Substitutions in an antibody Fv modelled against a monooxygenase

The target was a monooxygenase from Alphaproteobacteria, or possibly one domain of it: MGRVLAVVTYGLPEGTSREAAVQMFRDSIPRYMATEGLLRKNVLYREGLGGGAYLWESQEAAEAAYNPEWVAYMTEKYNQPPTVEFYEMPITMDREYDTVYDEGAVADAAE

The starting Fv, numbered sequentially along its heavy (H:) and light (L:) chains, was: VH: QVQLQQSGPELVRPGVSVKISCKGSGYTSKYDSFHWVKQSHAESLEWIGVIFLREGYTNYNQKFKDKATMTVDISSSTAYLELARLTSEDSAIYYCARPLPNTLILAYWGQGTLVTVSS VL: DIVMTQTPKFLLVSAGDKVTITCKASQSIVFFLTWYQQKPGQSPKLLIYYADNRHTGVPDRFTGSGYGTDFTFTISTVQAEDLAVYFCQQDFDTPMTFGGGTKVEIK

Backbone model:
Amino acid sequence: MGRVLAVVTYGLPEGTSREAAVQMFRDSIPRYMATEGLLRKNVLYREGLGGGAYLWESQEAAEAAYNPEWVAYMTEKYNQPPTVEFYEMPITMDREYDTVYDEGAVADAAE
Amino acid sequence: QVQLQQSGPELVRPGVSVKISCKGSGYTSKYDSFHWVKQSHAESLEWIGVIFLREGYTNYNQKFKDKATMTVDISSSTAYLELARLTSEDSAIYYCARPLPNTLILAYWGQGTLVTVSS
Amino acid sequence: DIVMTQTPKFLLVSAGDKVTITCKASQSIVFFLTWYQQKPGQSPKLLIYYADNRHTGVPDRFTGSGYGTDFTFTISTVQAEDLAVYFCQQDFDTPMTFGGGTKVEIK
């Protein structure tokens, strides 16, 4: 099975400043850097909400990561259980690295 | 079998820098990381930080950010810890450790490197 | 930083005794708590992870329990080879922090 995006959202504790939220996100970096199968994480923030867009190499890797230990970690850190939605990622267009991933084709050298 | 082999003991004068090494073997993963831990005496363990082998990303305990520099050599699976401007308070055993996969649980420990700073 | 307060600091016991060591976190760490054994002249050895999971090869006499802030480590029937310093450690947040250690001696 191909790449999967997990979109995670959670509420932030009442009165949490942007600076405090970013520090909470920063303190978690080693945990996600140690996570196998996680290709990219974009941390998301807006007032009152935190989140992440997690690019996984496979559905199996994504499902293994959103286990009870992770849910307990997130719930304690942010005071409510995270909401997780999974999406298949059949095509990725990456202009930063000038690549195109297409699950149905071999990427052309000109891409 | 995961194994961590550290460099030998160091006896140095105050004000010098020292660089110790930790060579890993037994498995290779793009998610490999090395942790460093200081033991000042039998009842004092302090986490210095972590360095990820492939990315070179580091996270330091704030207490050590101006004292310690962690680096890696990917080709040899070797982590390094450099300690700057040594004082007697830096005399300790320094351990490298590696976690269980997908965790921060330090399961594999090197034998330790004794650093002695004499006046 | 999350402070790990470990008690007692020292135990002198007889072979066959039950040893109980406690570790209290300054804030909830859920179950992200590890117990280590360090015998004289040796590196720390992983015994228990995630509060109550024995690492492979660890004898059944070593157990852990706890959740949140209060954690307990037990040696049900202590043996002569259990002479060591025992440490708790949290990995909930960085910096990862250790308890002050408990020295167990066998008389």

None of these binders was made or assayed, and all structures and effects on binding are computed predictions.

The first variant had D to V at position L:91 and F to G at position L:92, and the predicted call was worse than the starting baseline. L:D91, in CDR-L3, had held target R31 through a salt bridge and a backbone hydrogen bond, whereas valine made no stable contact. L:F92 had rested against target Y73, E76 and K77, and glycine offered only a backbone hydrogen bond to R31. L:D93 formed a new salt bridge to R31, but this apparently did not make up for the lost carboxylate and ring.

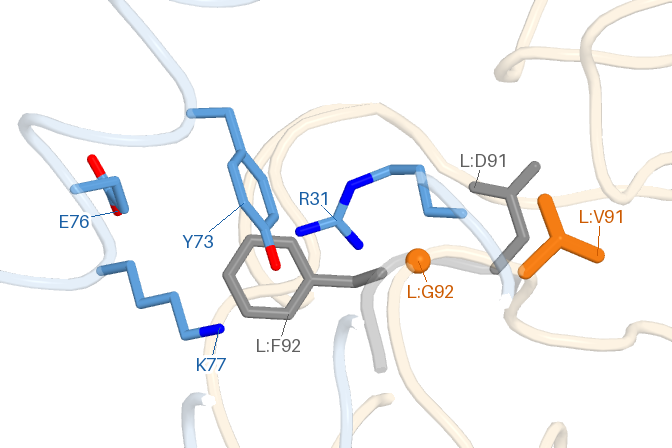
D to V at L:91 and F to G at L:92 near target R31, Y73, E76 and K77, with old side chains gray, new ones orange and target residues blue. The close-ups each come from a single predicted structure, whose polar contacts are dashed; the text counts only contacts that most of the models share.

What T to H at position H:103 and L to S at position H:104 did to predicted binding was reduce it sharply. In CDR-H3, H:T103 had only grazed target A34, while H:L104 lay against P30 and R31. The variant could not be placed reliably on the target. Serine may have been too small and polar to replace leucine, although the bulkier histidine could also have been responsible.

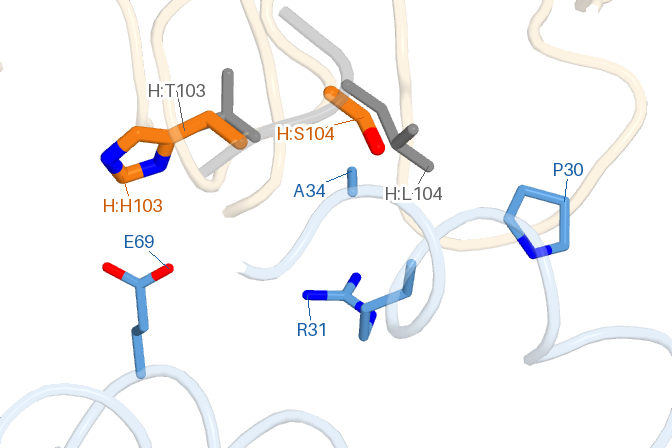
T to H at H:103 and L to S at H:104, with target P30, R31, A34 and E69.

With V to I at position H:50, F to Y at position H:52, N to F at position H:59 and S to R at position L:28, predicted binding weakened. The original heavy-chain residues, in CDR-H2, had all touched target P30, with H:F52 also covering M33 and A34, and L:S28 had hydrogen-bonded to E76. No dependable complex emerged. Enlarging several side chains around one proline may have crowded it.

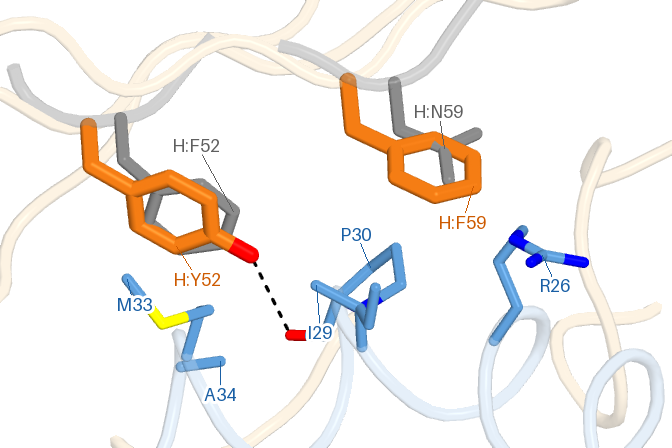
F to Y at H:52 and N to F at H:59, with target R26, I29, P30, M33 and A34.

The next variant carried Y to W at position H:31, Y to L at position H:57, D to W at position L:91 and T to R at position L:94, and its modelled grip was far looser than the baseline's. H:Y31 had lain against target E36 and hydrogen-bonded to the G37 backbone, H:Y57 had covered I29 and M33, and L:T94 had touched P30. The binding mode was unresolved. Tryptophan could not have kept the L:D91 salt bridge, and the new arginine may have been repelled by target R31.

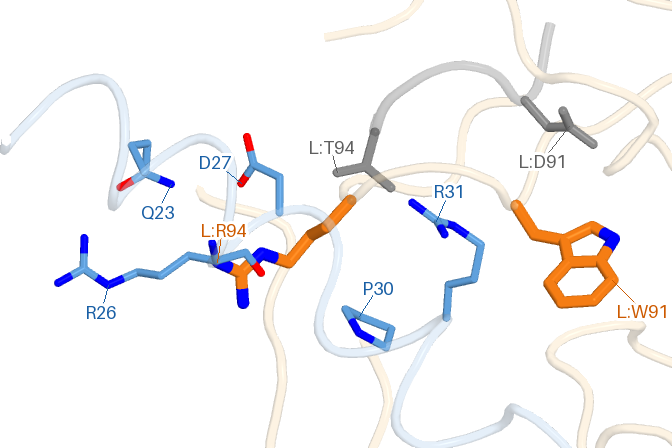
T to R at L:94 and D to W at L:91, with target R26, D27, P30 and R31.

Y to S at position H:31, L to E at position H:104, D to Y at position L:93 and T to R at position L:94 were evaluated together, and the result was predicted to be a much looser binder. L:D93 had formed a salt bridge with target K77, despite sitting close to the like-charged D27. Again there was no trustworthy placement. Losing that charge pair and the H:Y31 ring, or bringing charged groups against the nonpolar P30, could each have contributed.

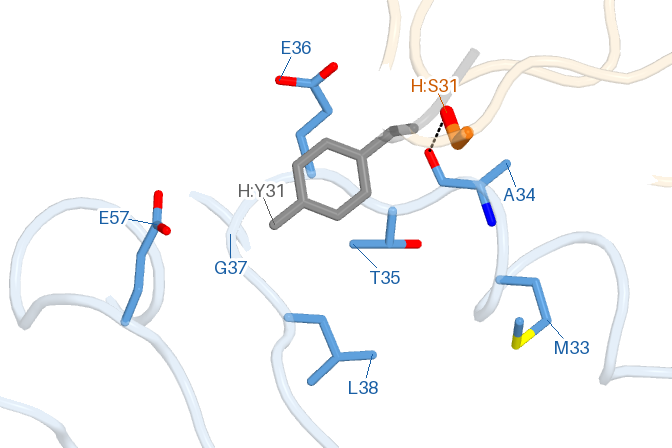
Y to S at H:31, with target E36, G37 and neighbouring residues.

For Y to F at position H:31 with Y to G at position H:57, the predicted call was much worse. Phenylalanine lacked the hydroxyl that probably bonded to the target G37 backbone, and glycine left no side chain to cover I29 and M33. The modelled complex was too uncertain to show which loss mattered more.

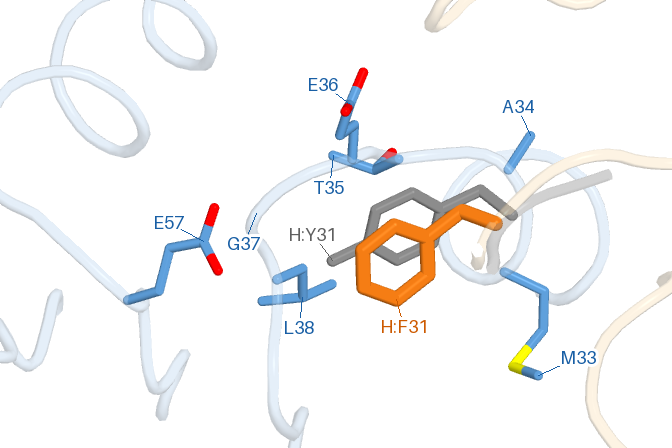
Y to F at H:31, with target E36, G37 and neighbouring residues.

What Y to R at position H:57 did to computed binding, on its own, was reduce it. The tyrosine ring had lain over target I29 and M33, and the arginine variant gave no reliable complex. A flexible, charged side chain was presumably a poor substitute for a flat ring on this hydrophobic patch.

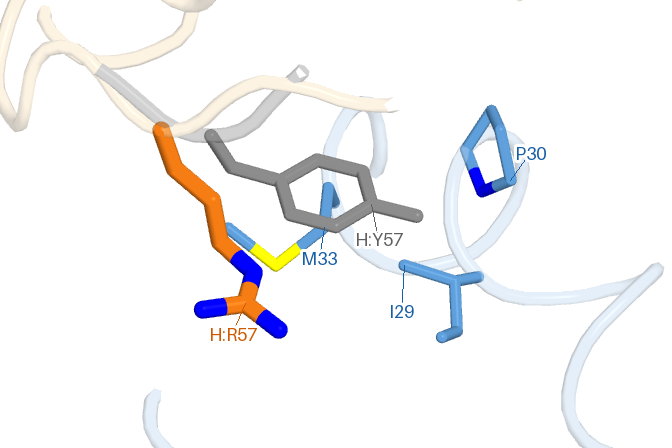
Y to R at H:57, with target I29, P30 and M33.

With F to L at position L:32 and Y to D at position L:50, predicted binding improved. L:F32, in CDR-L1, had touched target R31 and Y73, and leucine kept only Y73. L:Y50, in CDR-L2, had brushed E69, and aspartate made no lasting contact. The contacts did not explain the gain, though a smaller residue beside R31 may have fitted more easily. Both substitutions entered the baseline.

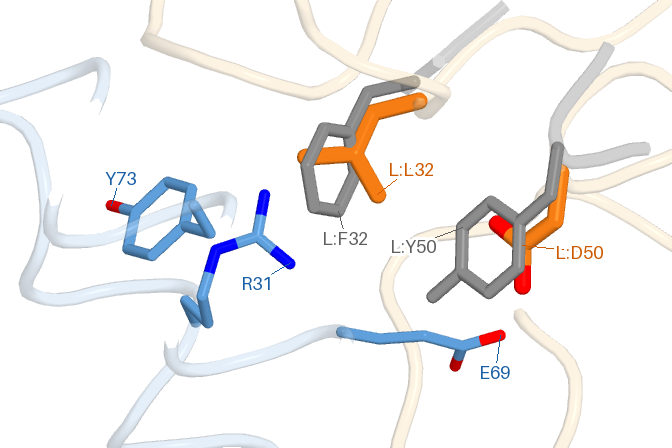
F to L at L:32 and Y to D at L:50, with target R31, E69 and Y73.

The variant with F to Y at position H:52 had a looser predicted grip than this new baseline. Phenylalanine had spanned target P30, M33 and A34, but tyrosine reached only M33. New hydrogen bonds appeared from H:N102 to E36 and from L:T94 to the D27 backbone, while H:Y31 lost its bond to G37 and H:E55 left M33. The added hydroxyl seemed to suit this nonpolar surface poorly and may have displaced the ring.

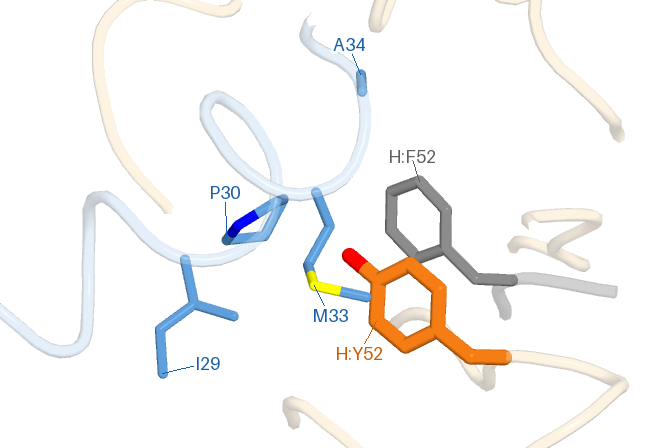
F to Y at H:52, with target I29, P30, M33 and A34.

D to A at position H:32, N to Y at position H:59, S to K at position L:28 and T to S at position L:94 together gave what was predicted to be a tighter binder. Where asparagine had touched only target P30, H:Y59 also lay against R26 and hydrogen-bonded to D27. L:S94 traded the threonine's P30 contact for contact with D27 and a hydrogen bond to its backbone. L:K28 lost the serine's hydrogen bond but stayed against E76, whose charge it complemented. Neither residue at H:32 engaged the target steadily. Fuller coverage of the helix around D27 was a plausible cause, although no substitution could be credited alone. All four were carried forward.

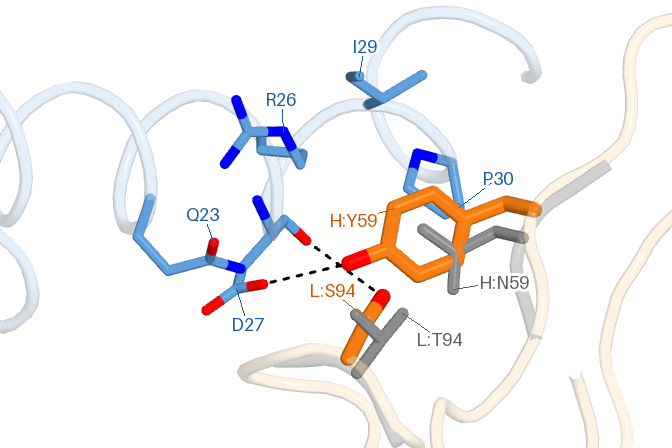
N to Y at H:59 and T to S at L:94, with target R26, D27, I29 and P30.

For S to Y at position L:94, the predicted call was worse. Tyrosine leaned on target P30 and gave up the serine's interactions with D27. The salt bridge from L:D91 to R31 and the hydrogen bond from H:Y31 to G37 also disappeared, suggesting that a large ring here shifted the Fv on the target.

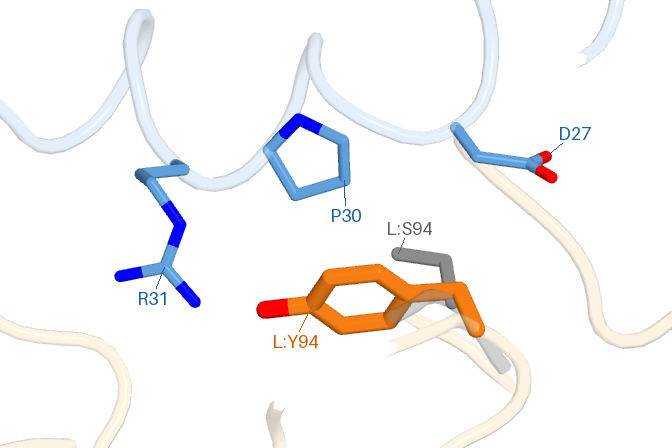
S to Y at L:94, with target D27, P30 and R31.

What T to I at position H:103 did to predicted binding was reduce it greatly. Threonine had made only glancing contact with target A34, and isoleucine made no consistent contact, a difference too small to explain the result. The threonine may instead have helped to shape CDR-H3, in which H:N102 bonded to the E36 backbone.

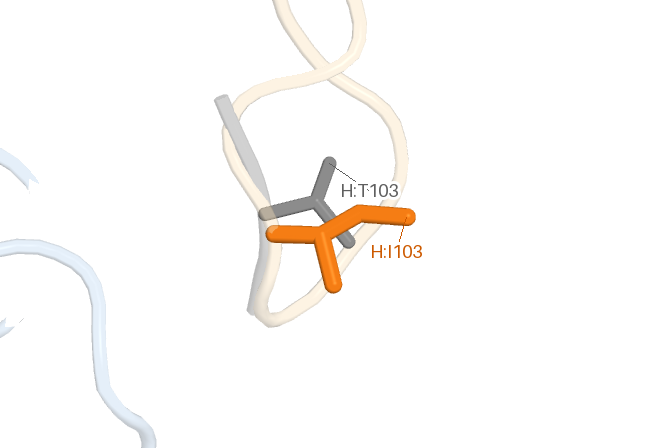
T to I at H:103, with no target residue near enough to be drawn.

With Y to Q at position H:59, L to Q at position H:104, D to E at position L:91 and F to Y at position L:92, modelled binding weakened severely. Both glutamines touched target P30 and hydrogen-bonded to the helix backbone, but H:Q59 lost D27 and H:Q104 lost R31. L:E91 kept its charge yet no longer engaged R31, suggesting that side-chain length mattered. L:Y92 stayed on Y73 and E76 and bonded to the K77 backbone. H:Y31 and L:S94 lost their bonds to G37 and D27. The new polar contacts apparently did not replace the original fit.

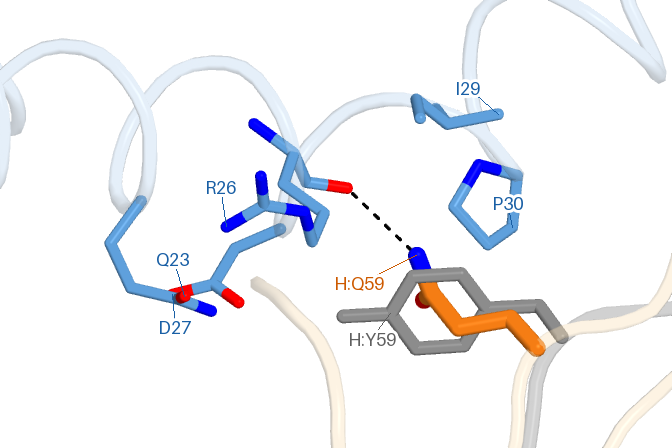
Y to Q at H:59, with target R26, D27, I29 and P30.

The variant with Y to M at position H:59 and L to Y at position L:32 was predicted to hold the target more loosely. Methionine lay along target R26, I29 and P30 but lost the hydrogen bond to D27. L:Y32 kept Y73 and regained the R31 contact of the original phenylalanine. Either the missing hydroxyl at H:59 or the return of a ring beside R31 could have accounted for the decline.

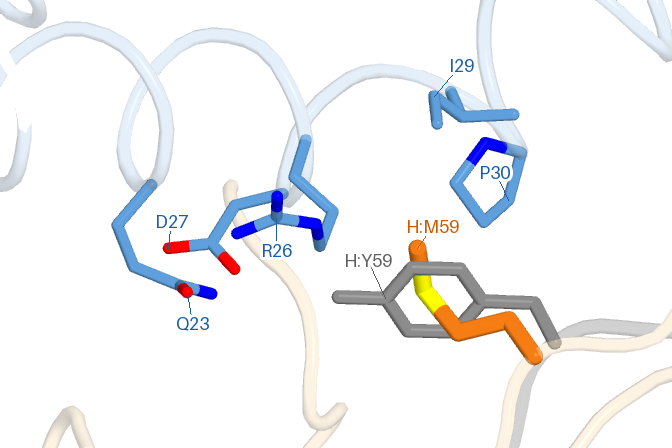
Y to M at H:59, with target R26, D27, I29 and P30.

V to M at position H:50, Y to F at position H:59, T to S at position H:103 and L to E at position H:104 together produced a far looser binder in the predictions. H:M50 still touched target P30, and H:S103 still skimmed A34. H:F59 lay against R26, D27 and P30 without a hydrogen bond. H:E104 stayed on P30 and bonded to the R31 backbone, but formed no salt bridge. H:Y57 slipped off M33, and the hydrogen bonds from H:Y31 to G37 and L:D91 to R31 were lost. Placing a carboxylate against proline may have been costly, although its effect was not isolated.

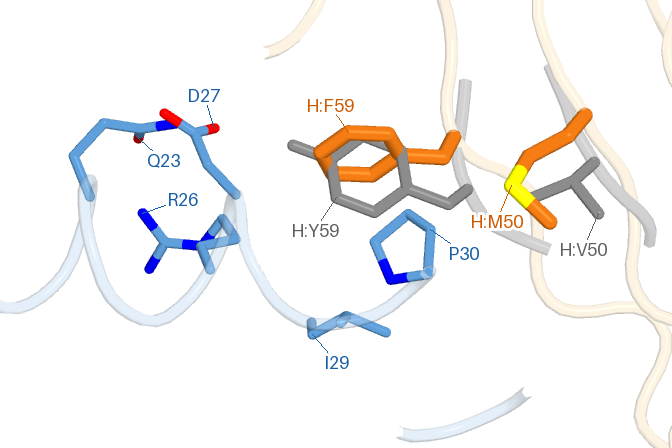
Y to F at H:59 and V to M at H:50, with target R26, D27, I29 and P30.

For E to R at position H:55, the predicted call was better. This CDR-H2 glutamate had touched target M33, whereas arginine made no persistent contact. Elsewhere, H:K30 gained a salt bridge to E57, L:D93 came against D27, and H:Y59 exchanged its bond to D27 and its side-on contact with R26 for a hydrogen bond to the R26 backbone. The benefit therefore seemed indirect, perhaps because a more positive heavy chain suited the acidic E36 and E57. The substitution was retained.

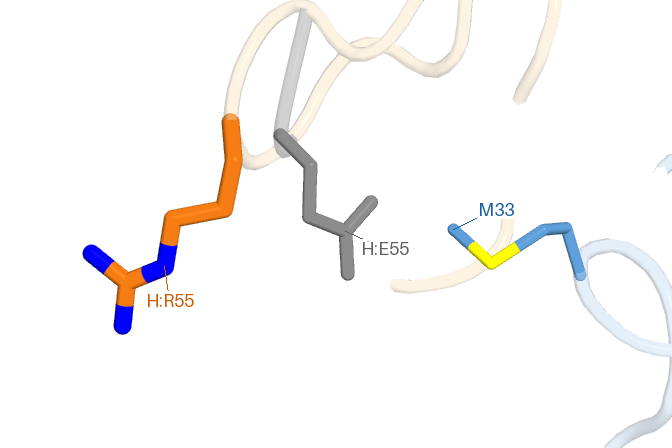
E to R at H:55, with target M33.

This last variant was the best overall. It had a confidently modelled interface and was predicted to bind far better than the starting Fv. It carried H:A32, H:R55, H:Y59, L:K28, L:L32, L:D50 and L:S94, and its sequence was: VH: QVQLQQSGPELVRPGVSVKISCKGSGYTSKYASFHWVKQSHAESLEWIGVIFLRRGYTYYNQKFKDKATMTVDISSSTAYLELARLTSEDSAIYYCARPLPNTLILAYWGQGTLVTVSS VL: DIVMTQTPKFLLVSAGDKVTITCKASQKIVFLLTWYQQKPGQSPKLLIYDADNRHTGVPDRFTGSGYGTDFTFTISTVQAEDLAVYFCQQDFDSPMTFGGGTKVEIK

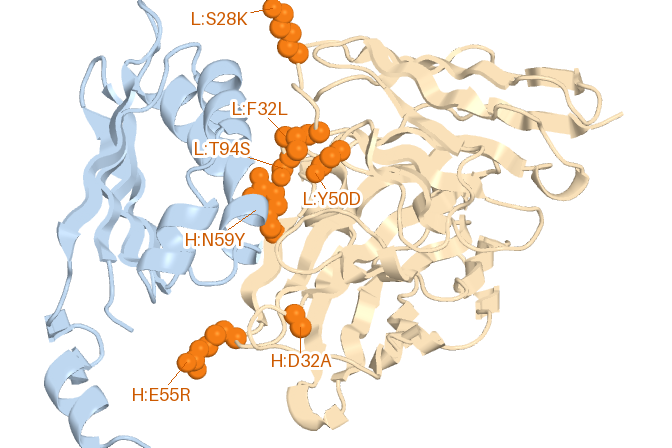
The final complex, with the target pale blue, the binder pale orange and side chains that differ from the start shown as orange spheres.

Overall, the predictions favored nonpolar cover for the target helix bearing I29, P30, M33 and A34, supplied by H:V50, H:F52, H:Y57 and H:L104. Around R26 and D27 they favored a hydrogen-bonding ring at H:59 and a small polar residue at L:94. The best design met R31 with a short carboxylate at L:91, and the E36–G37 loop with H:Y31 and H:N102. On the other helix, L:F31 touched E69, L:L32 and L:F92 covered Y73, L:K28 and L:V30 lay against E76, and L:D93 paired with K77. Many of these preferences rested on combined substitutions and remained tentative. Single substitutions gave clearer guidance, favoring arginine over glutamate at H:55 and disfavoring tyrosine at H:52 or L:94, arginine at H:57 and isoleucine at H:103. The predictions also argued against polar residues at H:104 and against replacing H:Y31 or L:D91, since every variant that did so fared worse.